The target is a DUF3850 domain-containing protein from Enterobacterales.

Target sequence: MITITREPVTHNLKIWPEYFAAVRDGLKRAELRWNDREYQAGDILDLCEWDPDEEAFTGDFISVTVTHVAELGQWMPGYVLLSVAPPAPLQTKE

Starting antibody Fv, numbered sequentially along each chain: VH: QVQLQESGPGLVKPSETLSLTCTVSGGSISSGYYYWGWIRQPPGKGLEWIGSILNDGSTSYNPSLKSRVTISVDTSKNQFSLKMNSMTAADTAVYYCARMGGEYTTTGVVIHRQYLAYWGQGTLVTVSS VL: QSALTQPPSVSGAPGQRVAISCTGSSANSGGIDAVHWYQQLPRTAPKLLIYGRDKRPSGVPDRFSGSQSGTSASLVITGLQPEDEADYFCQSYDFSTNQYVFGTGTKVTVL

Predicted complex (target, then binder):
Amino acid sequence: MITITREPVTHNLKIWPEYFAAVRDGLKRAELRWNDREYQAGDILDLCEWDPDEEAFTGDFISVTVTHVAELGQWMPGYVLLSVAPPAPLQTKE
Amino acid sequence: QVQLQESGPGLVKPSETLSLTCTVSGGSISSGYYYWGWIRQPPGKGLEWIGSILNDGSTSYNPSLKSRVTISVDTSKNQFSLKMNSMTAADTAVYYCARMGGEYTTTGVVIHRQYLAYWGQGTLVTVSS
Amino acid sequence: QSALTQPPSVSGAPGQRVAISCTGSSANSGGIDAVHWYQQLPRTAPKLLIYGRDKRPSGVPDRFSGSQSGTSASLVITGLQPEDEADYFCQSYDFSTNQYVFGTGTKVTVL
Repeated sequence: MITITREPVTHNLKIWPEYFAAVRDGLKRAELRWNDREYQAGDILDLCEWDPDEEAFTGDFISVTVTHVAELGQWMPGYVLLSVAPPAPLQTKE
Repeated sequence: QVQLQESGPGLVKPSETLSLTCTVSGGSISSGYYYWGWIRQPPGKGLEWIGSILNDGSTSYNPSLKSRVTISVDTSKNQFSLKMNSMTAADTAVYYCARMGGEYTTTGVVIHRQYLAYWGQGTLVTVSS
Repeated sequence: QSALTQPPSVSGAPGQRVAISCTGSSANSGGIDAVHWYQQLPRTAPKLLIYGRDKRPSGVPDRFSGSQSGTSASLVITGLQPEDEADYFCQSYDFSTNQYVFGTGTKVTVL
């Protein structure tokens, strides 16, 4: 099924503190995820920091835009590699 | 110093569409990549989140309201807006606009916090014939 | 399931301690988020009081404190003052429904 005319959506995803820090610091720009959400370029990932010692979210998150979705075929069936970048604001004129 | 102010009609007839605008001052919607939201509070009752928008136009909606809600942003006017279709008496409430908490890091990333740091004063919307 | 439960009211004399509970109906499949607290004075917008379970924004007196264990959170006011008479709401985020979830609200009365 080809998804046509879908507005971007926001996905809330858990991320461990060390990976959260890597995204914060501009070092991590990709996410490997089970494709249970039908990810598309233009979607937002809200990467929500999960503290495994407290077994709870910290309440902090970072938003990134999905710039590209790569299906992994037979290498990892059902998984996608998501390229991400900080979101850009809307243009003030079109 | 960010300030938010709701504007729009205080009275809406049943079945018609509510249209509210939030004007932001003391800061810019187009800078600092933050979530901007709408919350309502029926008189004497609790708070209900309606939806939020990023400054890039991406939206998130309360699933119970999603079928009749549209939130939009106009960065050139430093405003974001709420439209809610098919209003009923149950939609009578004070409507607030708000901005989510967050801080810039030294790398230009915003660390968001899932609470509402800045609120407008609210506007009462009554649905009555 | 989408609301956090708070007692409808609590009261105390000036100088006393009051506590407000905030409980979820159950742990959700997305995990338990940090609870935040708001103070709402009569006919005003809510004001952030506690964020991230236990952190105070600048300007909030240290007689306000928060804590959380699992789906249960608590706001404590020590040294109760007349100006603390207000409605108090807790709030968290439900990752399974992508919703901001507010508590039912607690009216604090200063005797």

None of these binders has been made or tested, so every structure and binding effect is a prediction.

## Step 1: Heavy T105N

Modeling suggests that heavy T105N costs the binder affinity for the target. In the parent, the best design so far, this CDR-H3 threonine rests against target R24. The mutant has no reliable pose, so its contacts are unknown. Asparagine is longer and more polar than threonine and may fit less well beside the arginine. The starting design remains the parent.

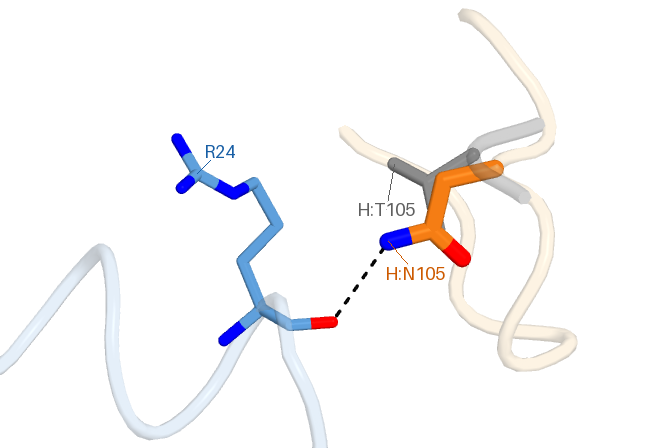
Heavy T105N beside target R24, with the old side chain in gray, the new one in orange and the target in blue. Here and below, any dashes link polar atoms that lie close in one sampled model; the text goes by what most predictions agree on, which may be fewer bonds.

## Step 2: Heavy Q114I

Heavy Q114I is predicted to perform far worse than the parent. The glutamine, also in CDR-H3, lies against the ring of target F61. Isoleucine might seem a natural partner for phenylalanine, yet the mutant cannot be placed with confidence. Its branch next to the backbone may crowd the loop, or the site may need a polar group. The mutation is dropped.

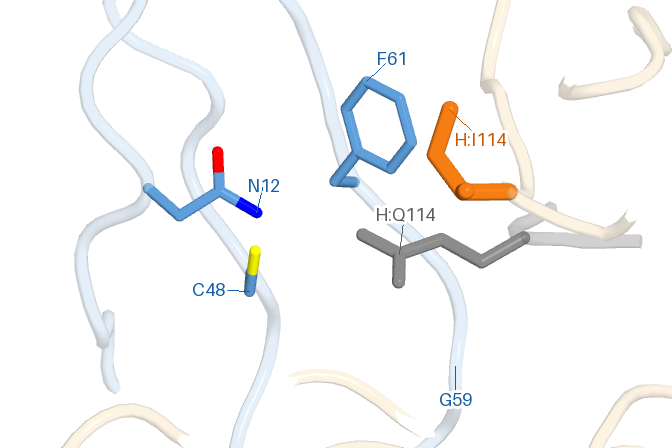
Heavy Q114I with target N12, C48, G59 and F61.

## Step 3: Heavy R113N and light F95W

Calculations indicate that heavy R113N with light F95W strongly disfavors complex formation. In the parent, heavy R113 forms a salt bridge with target D60, and light F95 in CDR-L3 nestles against target N12, C48 and F57. No dependable pose emerges for the mutant. Asparagine lacks the charge and reach for the salt bridge, while tryptophan may overfill the phenylalanine's site. Either could explain the loss, and neither is kept.

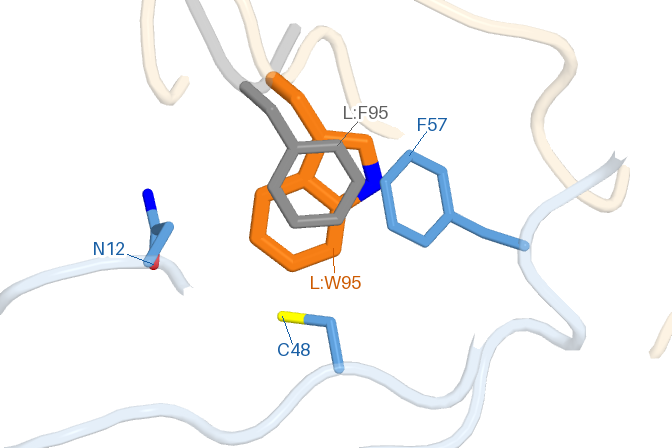
Light F95W with target N12, C48 and F57.

## Step 4: Heavy I111Y and light R53Q

With heavy I111Y and light R53Q, the binder is expected to be much looser than the parent. Heavy I111 in CDR-H3 fits among target F20, R24, D60 and I62, and light R53 in CDR-L2 hydrogen bonds to the backbone of target F57. The mutant's placement is uncertain. Tyrosine may be too large for the isoleucine's niche, and glutamine may be too short to reach the backbone. The parent stands.

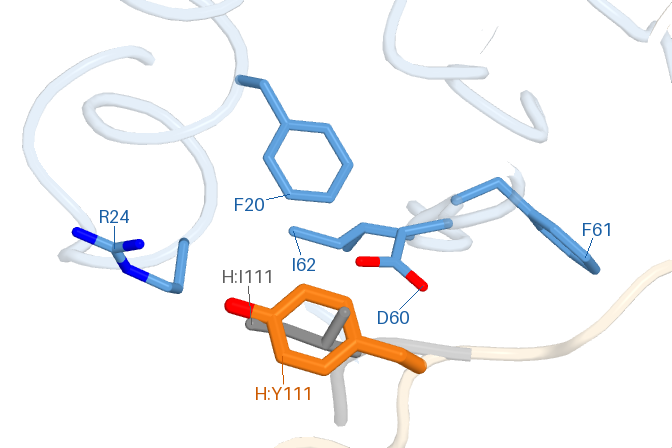
Heavy I111Y among target F20, R24, D60, F61 and I62.

## Step 5: Heavy I111P and light R53K

Relative to the parent, heavy I111P with light R53K makes the predicted interaction far weaker. Again there is no trustworthy pose. Proline would give up much of the isoleucine's reach toward target F20 and I62 and restrict the loop backbone. Lysine keeps the charge of light R53 but lacks its broad hydrogen-bonding group. Both pairs tried at these positions are discarded, and neither separates the two effects.

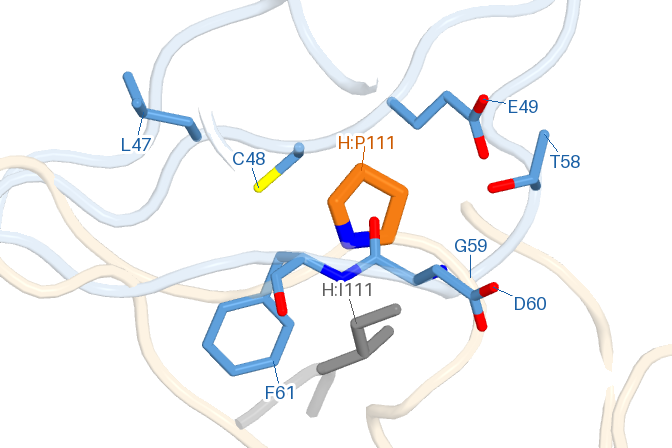
Heavy I111P, with the variant laid onto the parent's pose, near target residues including T58, G59, D60 and F61.

## Step 6: Heavy G57S and light Y93F

Modeling suggests that the binder gains affinity with heavy G57S and light Y93F. Heavy position 57, in CDR-H2, has no persistent target contact before or after. Light Y93 in CDR-L3 leans on target N12 and hydrogen bonds to it, whereas the phenylalanine lacks the hydroxyl and makes no stable contact in this model.

The pose shifts, however, and heavy S58 gains a hydrogen bond to target T10. The benefit may therefore come from reseating the binder, though it cannot be assigned to either mutation alone. The double mutant becomes the parent.

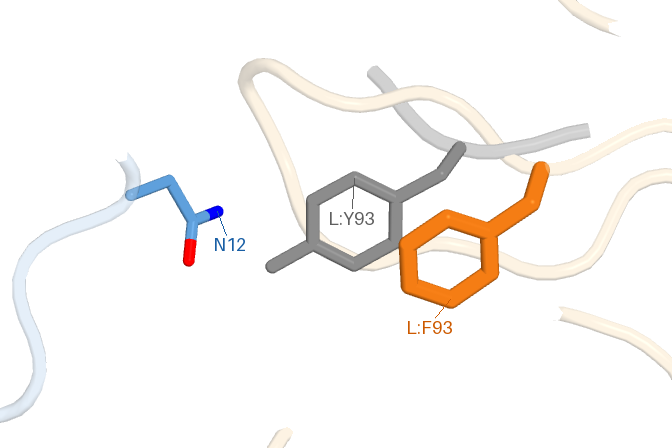
Light Y93F beside target N12.

## Step 7: Heavy T105V and light F95D

Heavy T105V with light F95D falls far short of the new parent in predicted binding. Heavy T105 only grazes target R24 here, and valine has no lasting contact. Light F95 sits against target N12, L13, C48 and F57, but the aspartate merely brushes L90 and Q91 in a different pose. Putting a small, charged group in a largely nonpolar site is the likelier cause, although the valine may contribute. Both mutations are dropped.

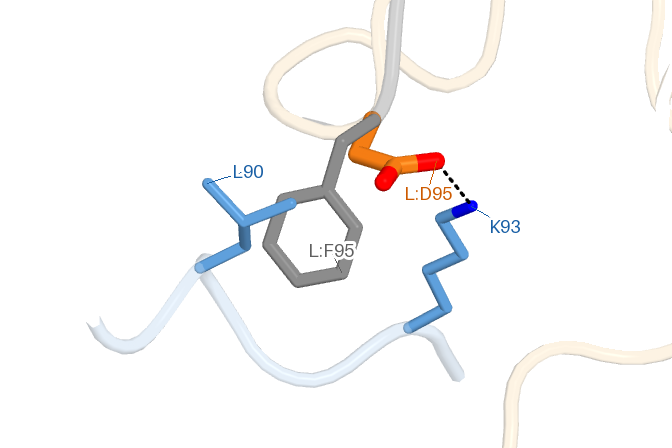
Light F95D, with the old binder laid onto the new pose, near target L90 and K93.

## Step 8: Heavy V109N and heavy H112W

The calculations weigh heavily against complex formation for heavy V109N with heavy H112W. In the parent's CDR-H3, V109 presses against target I62. Heavy H112 pairs backbone to backbone with target F61, lies against that residue and hydrogen bonds to target S63. The mutant yields no credible pose. Asparagine is a poor partner for a nonpolar isoleucine, and tryptophan's bulk could push the paired backbones apart. The parent is retained.

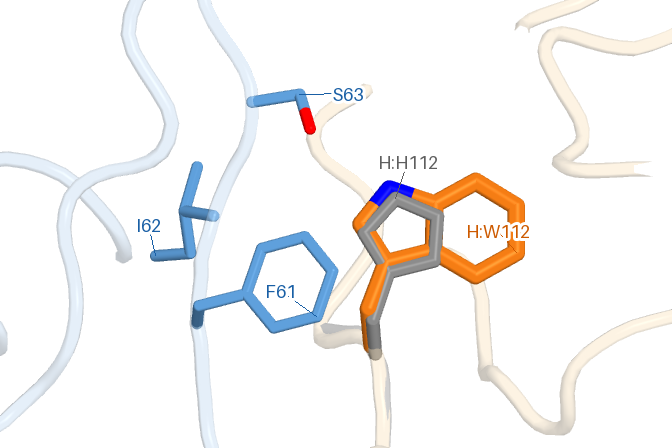
Heavy H112W with target F61, I62 and S63.

## Step 9: Light N28H

Light N28H is expected to bind about as tightly as the parent. The CDR-L1 asparagine has no consistent target contact, and histidine only skims target W50. Elsewhere, heavy V109 gains contact with target R24, while heavy H112 loses its hydrogen bond to target S63. The mutated position appears too peripheral to matter much, and the mutation is not carried forward.

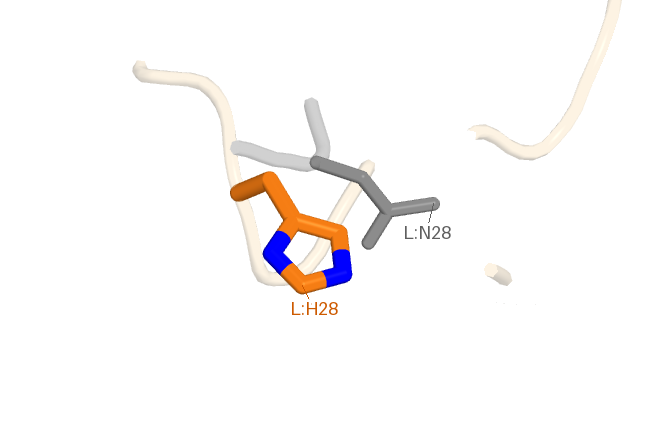
Light N28H, with the old binder laid onto the new pose and no target residue close enough to be drawn.

## Step 10: Heavy V109P and light G31P

Heavy V109P with light G31P greatly weakens the predicted interaction. Heavy V109 normally rests on target I62, and light G31 in CDR-L1 just reaches target E55 and A56. The mutant's binding geometry is unresolved. Proline restricts backbone angles and removes an amide hydrogen, so it could distort either loop, especially where it replaces a flexible glycine. Neither mutation is kept.

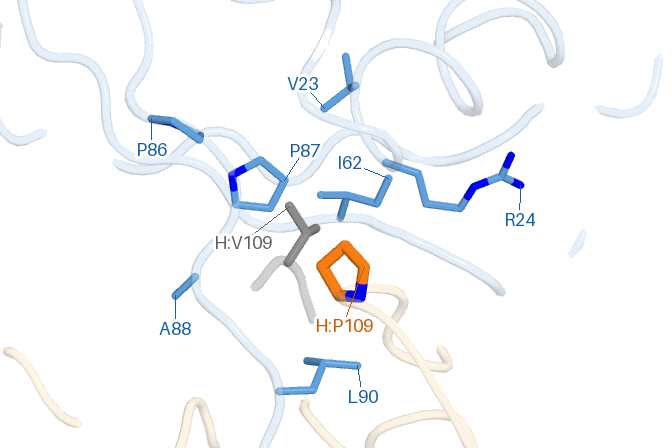
Heavy V109P near target residues including V23, R24, I62 and P87.

## Step 11: Heavy Y35W and heavy G108N

The models suggest a loss of affinity with heavy Y35W and heavy G108N. Heavy Y35 in CDR-H1 hydrogen bonds to target D46 and lies against F61. Tryptophan loses that bond and keeps only slight contact with F61. In CDR-H3, the change at position 108 trades a marginal contact with target A88 for one with P86.

Heavy V109 gains contact with target R24, and the light G30 backbone bonds to target K14, but heavy H112 loses its bond to S63 and light F95 leaves L13. The missing tyrosine hydroxyl is a plausible cause of the decline, though it is not tested alone. The parent stays.

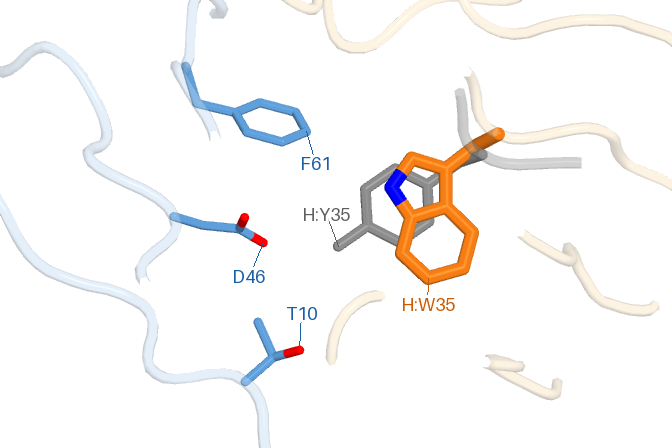
Heavy Y35W with target T10, D46 and F61.

## Step 12: Heavy G27S and heavy V110R

Heavy G27S with heavy V110R is predicted to underperform the parent by a wide margin. Heavy G27 in CDR-H1 has a faint contact with target E94 that serine lacks. Heavy V110 in CDR-H3 skirts target F61, I62 and S63, and arginine still skirts F61 and I62. Heavy H112 loses its bond to S63, and light F95 loses contact with L13. These modest changes do not explain so large a drop. The pair is discarded.

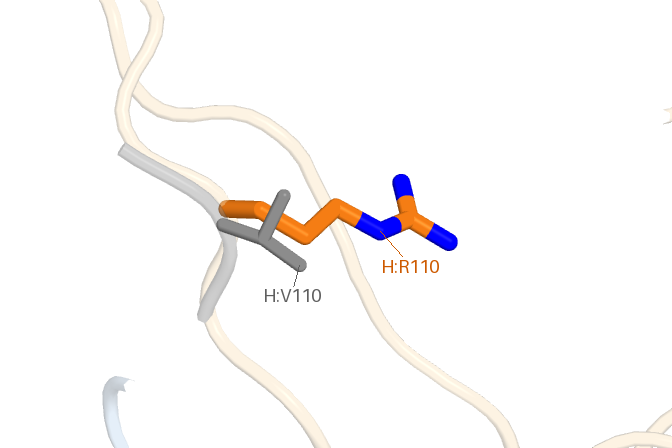
Heavy V110R, with no target residue close enough to be drawn.

## Step 13: Heavy Q114H

Calculations indicate that heavy Q114H favors complex formation. In this parent, the glutamine contacts target F61 and forms a backbone hydrogen bond with target G59. Histidine keeps only the F61 contact. Heavy M100 also parts from F61, and heavy H112 loses its bond to S63, so the list of contacts alone does not explain the gain.

Histidine's flat ring may sit better against phenylalanine. Like glutamine, and unlike the isoleucine of step 2, it is polar and has no branch next to the backbone. This single mutant becomes the parent.

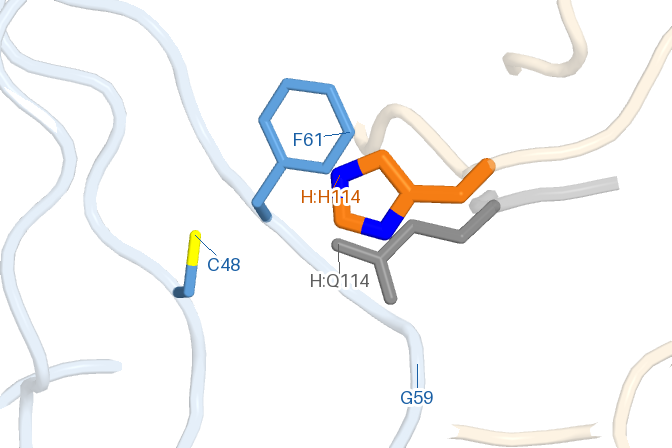
Heavy Q114H with target C48, G59 and F61.

## Step 14: Heavy D56T and light D33S

With heavy D56T and light D33S, the binder is expected to be tighter than the parent. Heavy position 56 in CDR-H2 has no regular target contact in either form. Light D33 in CDR-L1 lightly touches target F57 and G59, and serine retains only the touch on F57. Meanwhile, heavy Y35 settles against target D46, and light I32 against target A56.

Both mutations remove a negative charge, which may ease the approach to a surface bearing D46, E55 and D60. Their separate contributions are unknown, and both are carried forward.

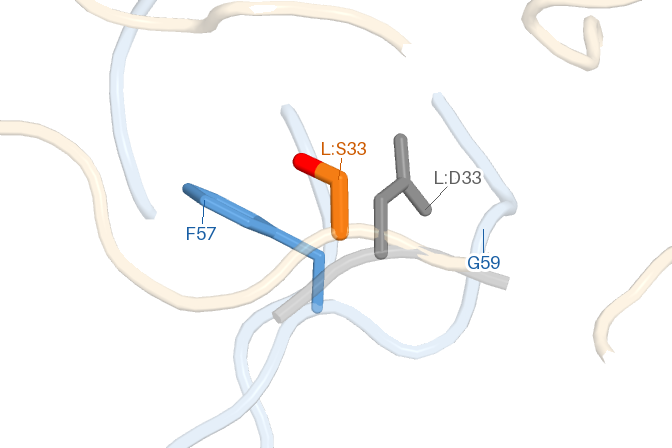
Light D33S near target F57 and G59.

## Step 15: Heavy T105S and heavy T107S

Heavy T105S with heavy T107S leaves the predicted interaction about as strong as the parent's. Serine at 105 rests on target R24 as threonine does. At 107, also in CDR-H3, slight contacts with target R24 and L90 give way to a hydrogen bond to the R24 backbone. Small hydroxyl-bearing side chains appear to suffice here, and the new bond brings no clear net benefit. The parent keeps its threonines.

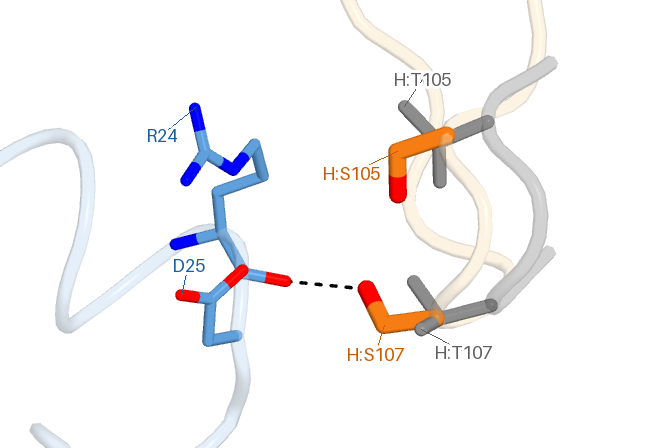
Heavy T105S and T107S beside target R24 and D25.

## Step 16: Light G31Y and light R53K

Modeling suggests that affinity falls with light G31Y and light R53K. Light G31 grazes target W50 and F57, and the much larger tyrosine grazes only F57. At light 53, arginine's hydrogen bond to the F57 backbone is replaced by a lysine salt bridge to target E54. Heavy Y33 gains a bond to the target A88 backbone.

CDR-L1, however, loses the backbone bond from light G30 to target K14, along with light I32's contact with A56 and backbone pairing with F57. Tyrosine may disturb this loop, and the new bonds apparently do not compensate. Neither mutation is kept.

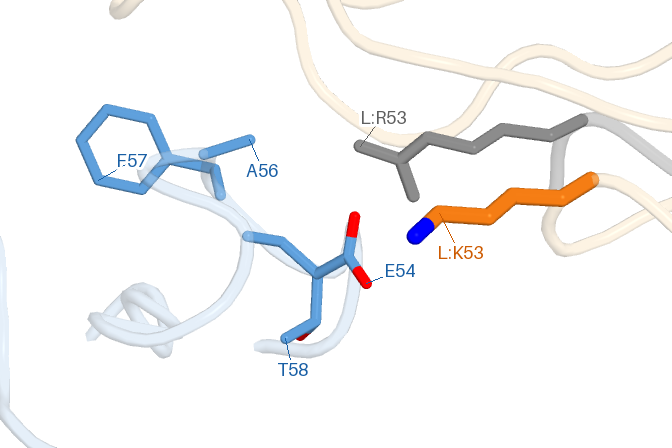
Light R53K with target E54, A56, F57 and T58.

## What the predictions favor

The best design is the one from step 14, carrying heavy D56T, G57S and Q114H with light D33S and Y93F. It has a confidently modeled interface and is predicted to bind far better than the start.

Final sequence: VH: QVQLQESGPGLVKPSETLSLTCTVSGGSISSGYYYWGWIRQPPGKGLEWIGSILNTSSTSYNPSLKSRVTISVDTSKNQFSLKMNSMTAADTAVYYCARMGGEYTTTGVVIHRHYLAYWGQGTLVTVSS VL: QSALTQPPSVSGAPGQRVAISCTGSSANSGGISAVHWYQQLPRTAPKLLIYGRDKRPSGVPDRFSGSQSGTSASLVITGLQPEDEADYFCQSFDFSTNQYVFGTGTKVTVL

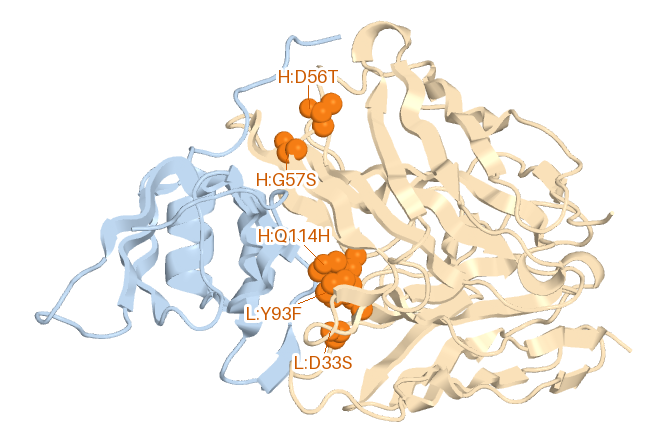
The final complex, with the target in pale blue, the binder in pale orange and side chains that differ from the start as orange spheres.

The predictions favor a CDR-H3 that follows target D60, F61 and I62. This means compact nonpolar side chains at heavy 109 and 111, histidine at 112 with its backbone paired to F61, and arginine at 113 opposite D60. Heavy 114 does best with histidine against F61, and heavy 105 and 107 accept threonine or serine near R24. Nearby, heavy Y35 and S58 supply hydroxyls for hydrogen bonds to target D46 and T10.

On the light chain, the models favor F95 against target N12, L13, K14, C48 and F57. Light F93 also rests on N12 in the final model, and light N98 hydrogen bonds to it. Target F57 offers its backbone to light R53 and I32, with glycine retained at light 31. Small, neutral polar residues are favored over aspartate at heavy 56 and light 33, at least as a pair.

The clearest things to avoid are asparagine at heavy 105 and isoleucine at heavy 114, each tested alone. Paired mutations also argue, less directly, against proline in the contacting loops, bulkier rings at fitted sites, added charge at light 95 or heavy 110, and loss of the arginines at heavy 113 and light 53.